Designing a nanobody against PTS fructose transporter subunit IIB

A lysine on a lysine-rich helix marks this site on PTS fructose transporter subunit IIB from Psychromonas sp. The starting nanobody meets it with two phenylalanines and an aspartate. All structures and binding outcomes here are computed, not measured.

Target: MSYKYLVYNLKDETKDHKMKKILAVTACTAGVAHTYMAAKILEKKAKERGLEIKVEKQGANGIDGRITQQDVEEASGIIFATDVGVTEMERFEGLVSVQGKVKDGIK

Starting nanobody: QVQLQESGGGLVQAGGSLRLSCAASGTTDSIFFMGWYRQAPGKERELVAGIFSDGITFYADSVKSRFTISRDNAKNTVYLQMNSLKPEDTAVYYCAALLESDLDPQYWGQGTQVTVSS

Predicted structure:
Amino acid sequence: MSYKYLVYNLKDETKDHKMKKILAVTACTAGVAHTYMAAKILEKKAKERGLEIKVEKQGANGIDGRITQQDVEEASGIIFATDVGVTEMERFEGLVSVQGKVKDGIK
Amino acid sequence: QVQLQESGGGLVQAGGSLRLSCAASGTTDSIFFMGWYRQAPGKERELVAGIFSDGITFYADSVKSRFTISRDNAKNTVYLQMNSLKPEDTAVYYCAALLESDLDPQYWGQGTQVTVSS
């Protein structure tokens, strides 16, 4: 499933015609490079739709771009582009979400 | 219709250097990402180095400080300077690209063999 459809599917799940900010988490067994590549692709797809996006990248070196409680409160939903489990997943309870894999947008 | 042409591979002694080139053709779109993957026999293809349209570069830990990626935007060409080569760098090196207008398909070159002898 391409990342284009992850953004579209999130819009359908939220039912929010005023959706302006979304979140994402990328996490990958293939290493830090693929996690950052997925993040840049998601940022570009969101920009094409006029959406603000914040992407948290999780990897062996920890978390980059950590999503805060305020980000969760401001966001309409979250995309998980993850090939592994998400660290501190409880932060995102209650958010409308869609699930994909890092490889779906890279290969 | 994007075509990627790699060149610069070959046989080199450990400690030596090679410079790979990858030229992109067949598109009018800006290129979002160009980079190099490699695949050794019996192993999965791995990302080695890449450069994004905003100029940000990335390197696998195994090649950091030894390899340098650069880009000539006028020629839609990226280069991988490989210094201090080791036998474990032996692989087929593939160029890959993503276009700004269509990020779904990643385009691949045919590959160029790099063999580092001890």
């Amino acid at each position: 499933m391409s990342y284009k459809y992850l953004v579209y599917n999130l819009k359908d799940e939220t039912k929010d015609h005023k959706m302006k900010k979304i979140l994402a988490v990328t996490a990958c067994t293939a290493g830090v490079a693929h996690t950052y590549m997925a993040a840049k692709i998601l940022e570009k797809k969101a920009k094409e739709r006029g959406l603000e996006i914040k992407v948290e990248k999780q990897g062996a070196n920890g978390i980059d771009g950590r999503i805060t409680q305020q980000d969760v409160e401001e966001a309409s939903g979250i995309i998980f582009a993850t090939d592994v489990g998400v660290t501190e997943m409880e932060r995102f309870e209650g958010l409308v979400s869609v699930q994909g894999k890092v490889k779906d947008g890279i290969k | 219709q994007v075509q990627l042409q790699e060149s610069g591979g070959g046989l080199v002694q450990a400690g030596g250097s090679l410079r790979l080139s990858c030229a992109a053709s067949g598109t009018t779109d800006s290129i979002f990402f160009m980079g190099w993957y490699r695949q050794a026999p019996g192993k999965e293809r791995e990302l080695v180095a890449g450069i994004f349209s905003d100029g940000i570069t990335f390197y696998a830990d195994s090649v950091k400080s030894r390899f340098t990626i650069s880009r000539d935007n006028a020629k839609n060409t990226v280069y991988l300077q490989m210094n201090s080569l080791k036998p474990e760098d032996t692989a087929v090196y593939y160029c890959a690209a993503l276009l700004e207008s269509d990020l779904d398909p990643q385009y691949w070159g045919q590959g160029t063999q790099v063999t580092v002898s001890s």

Numbering is sequential along each chain, with no antibody scheme. Each variant is made from, and compared with, the parent sequence, meaning the best design so far.

What does F52L+L103V do? In the binder, F52 of CDR2 rests on the target's M37 and K40, and L103 of CDR3 on I41, K44 and K45. The variant is expected to be a weaker binder. It yields no reliable pose, so either lost side chain could be responsible.

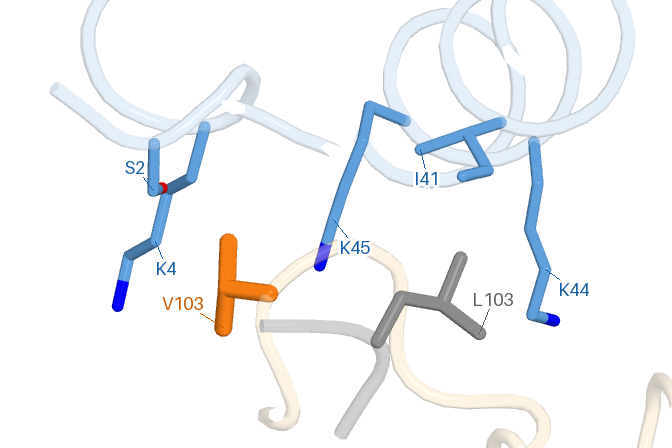
L103V overlaid on the parent's pose near target S2, K4, I41, K44 and K45, with the old side chain gray, the new orange and target residues blue. Here and below, any dashes link polar atoms that lie close in one sampled model; the text counts only contacts that most of the models share.

How does F58I+P105G fare? F58 in CDR2 touches target A33, while P105 has no lasting contact. A stronger binder is expected, and this becomes the parent sequence. I58 lies against target Y36 and M37, and G105 stays free. A branched side chain may fit that hydrophobic patch better, though glycine could also relax CDR3.

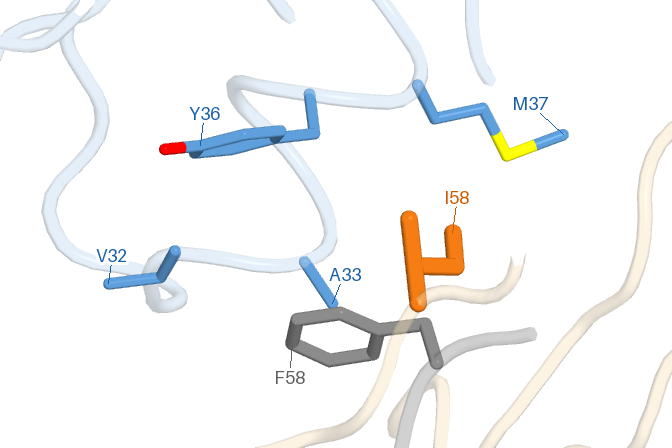
F58I with target V32, A33, Y36 and M37.

What about F52H+E100D+Q106W? F52 covers target M37 and K40, E100 forms a salt bridge with K44, and Q106 grazes M37 and K107. This is expected to be a far weaker binder. No dependable pose emerges, but polar histidine may be a poor partner for methionine.

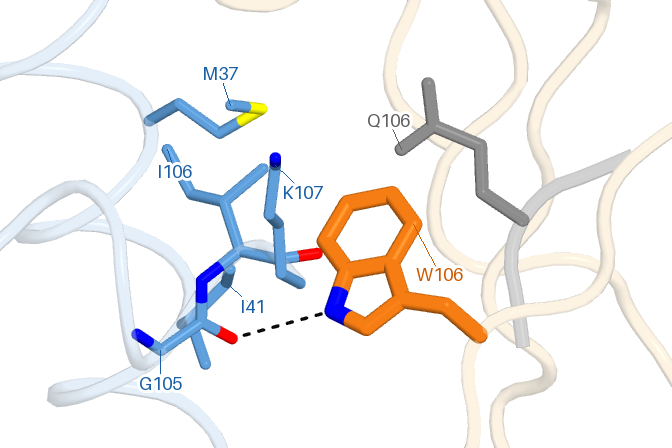
Q106W with target M37, I41, G105, I106 and K107.

What follows from I56D+Y59N+L103Q? I56 leans on target K40, Y59 brushes A33, and L103 lies against K44 and K45. The variant is expected to bind more strongly and becomes the parent sequence. D56 joins D54 in pairing with target K40, a plausible source of the gain, although no change is isolated. N59 still brushes A33, and Q103 only grazes K45. Binder L98 gains target I41, E100 trades its K44 salt bridge for a backbone hydrogen bond, and D102 approaches the like-charged E48.

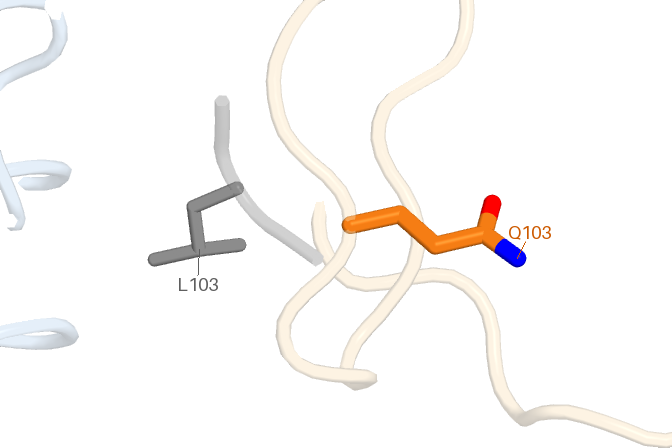
L103Q with the old binder overlaid on the new pose and no target residue near enough to draw.

How does F32S+Q106I compare? F32 in CDR1 spans target K40, I41 and K44, and Q106 hydrogen-bonds to the backbone of target I106. Much weaker binding is expected. The serine makes no lasting contact, the new isoleucine only skims target H34 and V102, and the pose shifts. Losing the ring's broad surface, the hydrogen bond or both probably explains it.

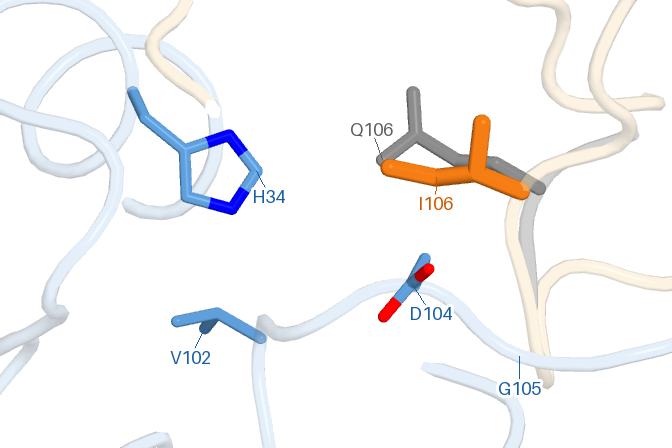
Q106I with target H34, V102, D104 and G105, the old binder overlaid on the new pose.

What does D102N+G105R do? D102 sits near target E48, and G105 grazes K107. Expected binding is about the same, so the parent sequence stays. Neither new residue holds a contact. Elsewhere, gains and losses may cancel: binder E100 regains its K44 salt bridge, for example, while Q106 loses its hydrogen bond.

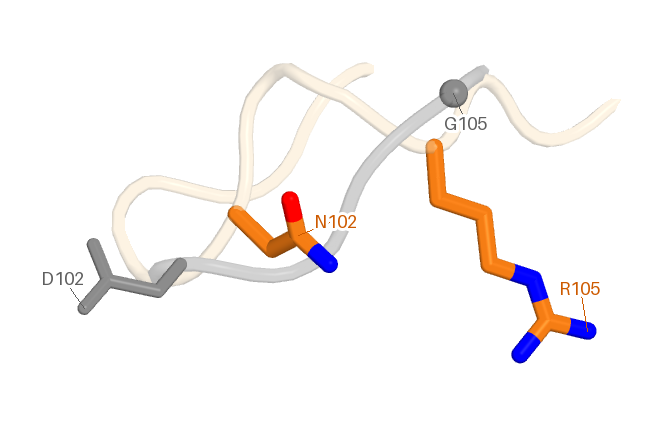
D102N+G105R with the old binder overlaid on the new pose and no target residue near enough to draw.

What happens with F32Q+F33W+D54Q? F32 covers target K40, I41 and K44, F33 touches M37, and D54 pairs with K40. The result is expected to be a far weaker binder. Without a reliable pose the cause is uncertain, but ring packing and a charge pair are altered together.

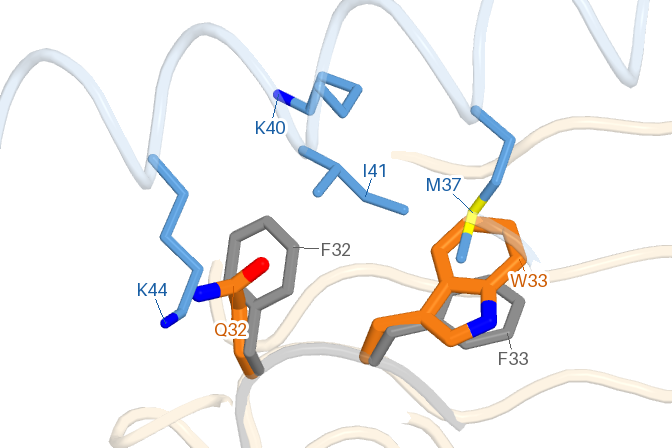
F32Q+F33W overlaid on the parent's pose, with target M37, K40, I41 and K44.

And L99M+S101W? Both original CDR3 residues only brush target K44. A much weaker binder is expected. Neither replacement keeps a contact, and binder L98 comes off target I41. The loop may be disturbed, though the contacts hardly explain so large a drop.

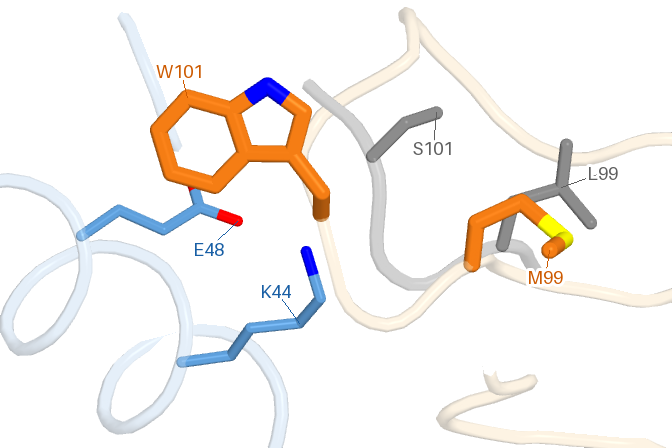
L99M+S101W with target K44 and E48.

How does F32W+F33V+D102Y fare? F32 lies across target K40, I41 and K44, F33 meets M37, and D102 neighbors E48. Binding is expected to be far weaker. W32 and V33 keep the same partners and Y102 has none, but the pose moves and binder D54 loses its K40 salt bridge. Shape seems to matter here as well as hydrophobicity.

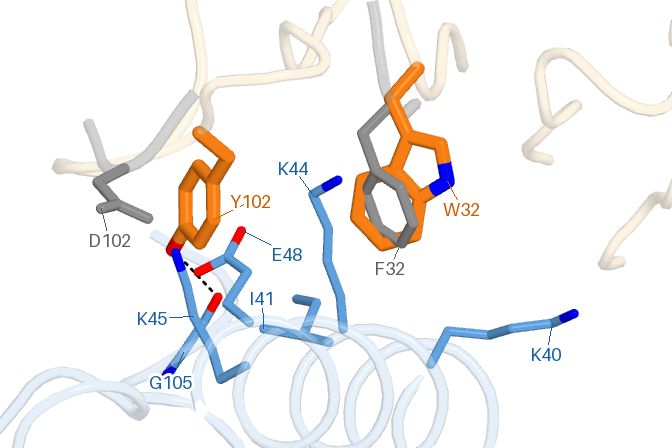
F32W+D102Y with target K40, I41, K44, K45, E48 and G105.

What comes of F52A+E100M? F52 rests on target M37 and K40, and E100 has a backbone hydrogen bond to K44. This variant is expected to be a much weaker binder. It has no trustworthy pose, but alanine probably cannot fill the ring's space.

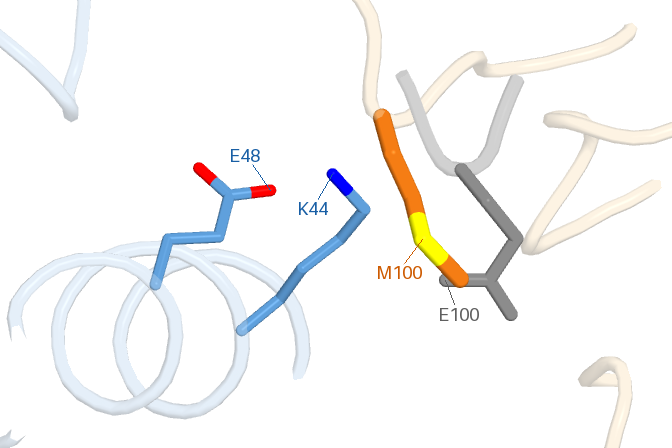
E100M overlaid on the parent's pose, with target K44 and E48.

What about D54T+D56N? Both aspartates form salt bridges with target K40. A far weaker binder is expected. The pose is uncertain, but both replacements are neutral, suggesting that this lysine needs a negative charge nearby.

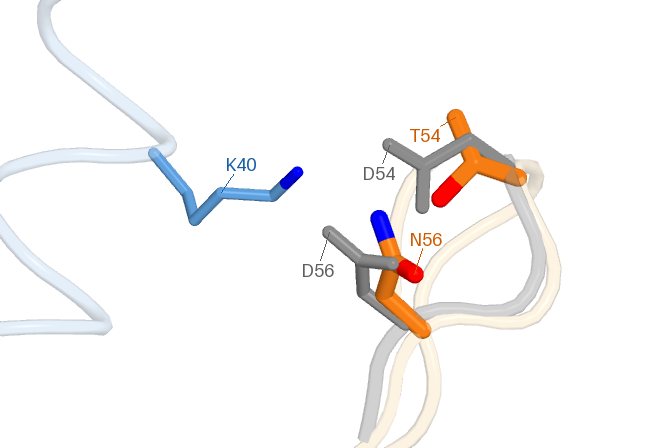
D54T+D56N overlaid on the parent's pose, with target K40.

How does F33Y+I58Y+L98I compare? F33 and I58 both touch target M37, and L98 touches I41. The variant is expected to bind much more weakly. No reliable pose is found, though two tyrosines might crowd the methionine or bury their hydroxyls.

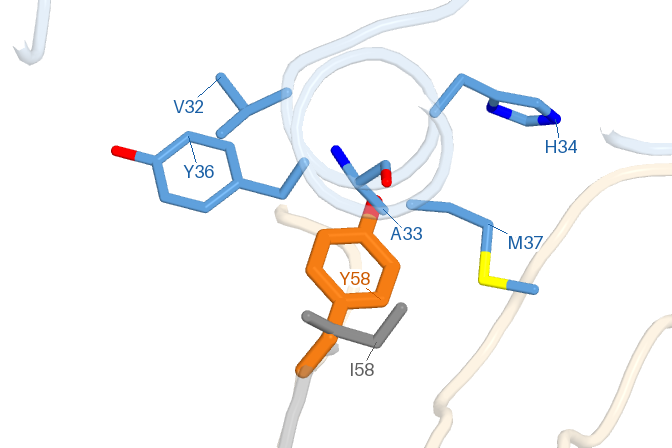
I58Y overlaid on the parent's pose, with target V32, A33, H34, Y36 and M37.

What happens with L98I+D102E? L98 contacts target I41, and D102 lies near E48. This is expected to be a stronger binder, and it becomes the parent sequence. I98 keeps I41, while E102, still near E48, forms a salt bridge with target R49, probably thanks to its longer reach. Binder D56, Q103 and Q106 add contacts with K40, K45 and K107, respectively. Either change may contribute.

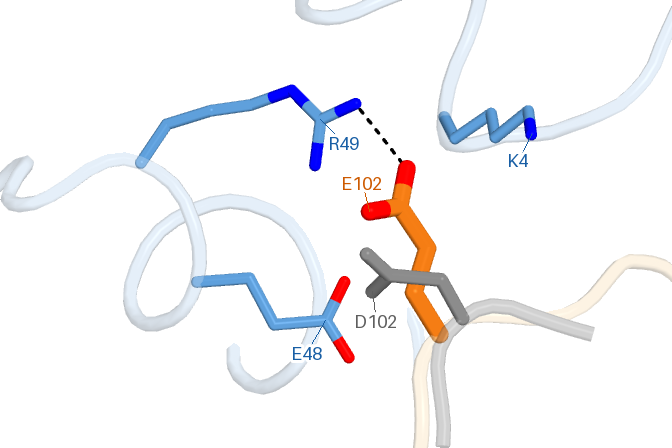
D102E with target K4, E48 and R49.

What does E100D+Q106T do? E100 has a backbone hydrogen bond to target K44, and Q106 nestles against I106 and K107, hydrogen-bonding to both. Expected binding is essentially unchanged, and the parent sequence stays. D100 only grazes K44, and T106 keeps just its packing against I106. New bonds from binder D104 to K45 and W108 to K107 may compensate.

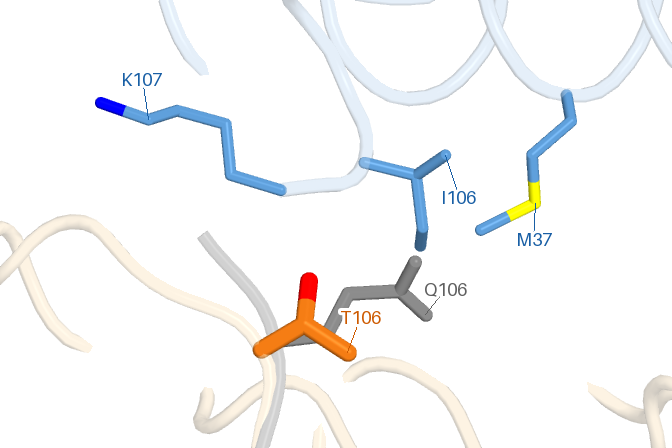
Q106T with target M37, I106 and K107.

And S101T+Q106T? S101 skims target K44 and E48, while Q106 holds I106 and K107. The variant is expected to bind about as well as the parent sequence, which is kept. T106 rests on target I106, T101 makes a backbone hydrogen bond to K44, and binder D104 pairs with K45, perhaps offsetting the glutamine's lost bonds.

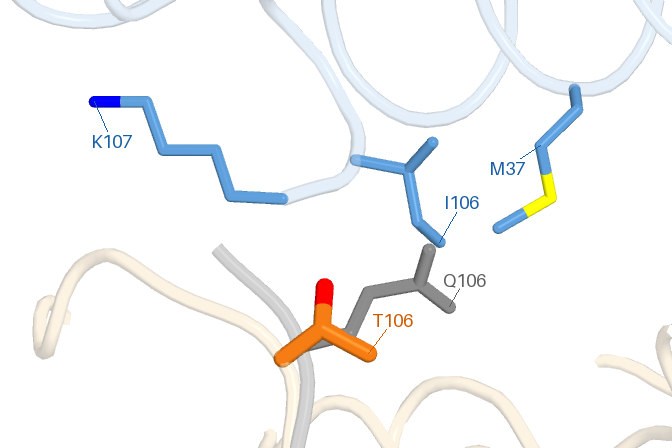
Q106T beside target M37, I106 and K107.

What follows from D54P+I98Q+S101G? D54 pairs with target K40, I98 touches I41, and S101 brushes K44 and E48. Far weaker binding is expected. P54 loses contact and Q98 merely grazes the target, while G101 gains a backbone hydrogen bond to K44 as E100 loses one. The missing salt bridge and hydrophobic packing are the likely costs.

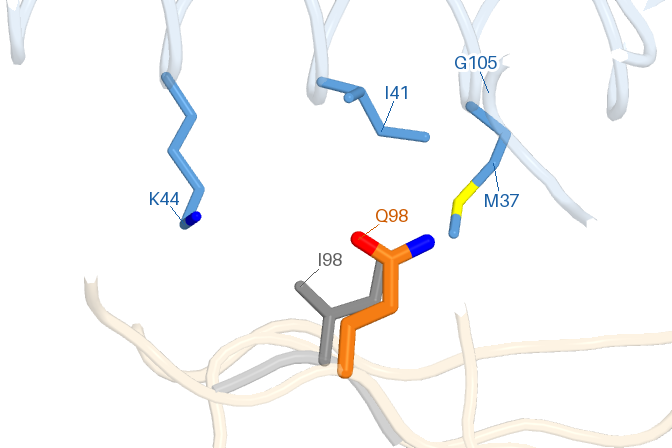
I98Q with target M37, I41, K44 and G105.

The best design overall carries I56D+F58I+Y59N+L98I+D102E+L103Q+P105G. It is expected to be a far stronger binder than the start, with moderate confidence in its modelled interface.

Final sequence: QVQLQESGGGLVQAGGSLRLSCAASGTTDSIFFMGWYRQAPGKERELVAGIFSDGDTINADSVKSRFTISRDNAKNTVYLQMNSLKPEDTAVYYCAAILESEQDGQYWGQGTQVTVSS

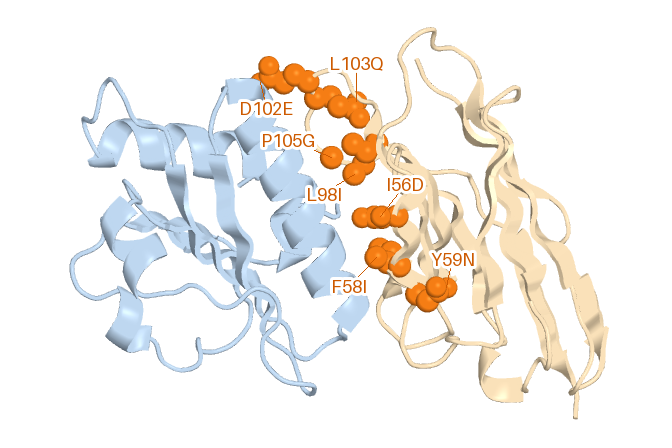
The final complex, with the target pale blue, the binder pale orange and side chains that differ from the start as orange spheres.

What does this target want from a binder? The predictions favor hydrophobic packing along its helix, bordered by acids. Binder F33, F52 and I58 surround target M37, framework L47 covers A33 and H34, F32 lies on K40 and K44, and aliphatic I98 meets I41. Binder D54 and D56 pair with target K40, and E102 reaches R49. CDR3 adds backbone hydrogen bonds to K44 and K45, and its position 106 appears to accept glutamine or threonine.

Because the changes come in groups, individual roles remain inferences. Still, the predictions disfavor replacing the binder's phenylalanines at 32, 33 and 52, removing the acids at 54 and 56, making 98 polar, or adding bulk around 99 and 101.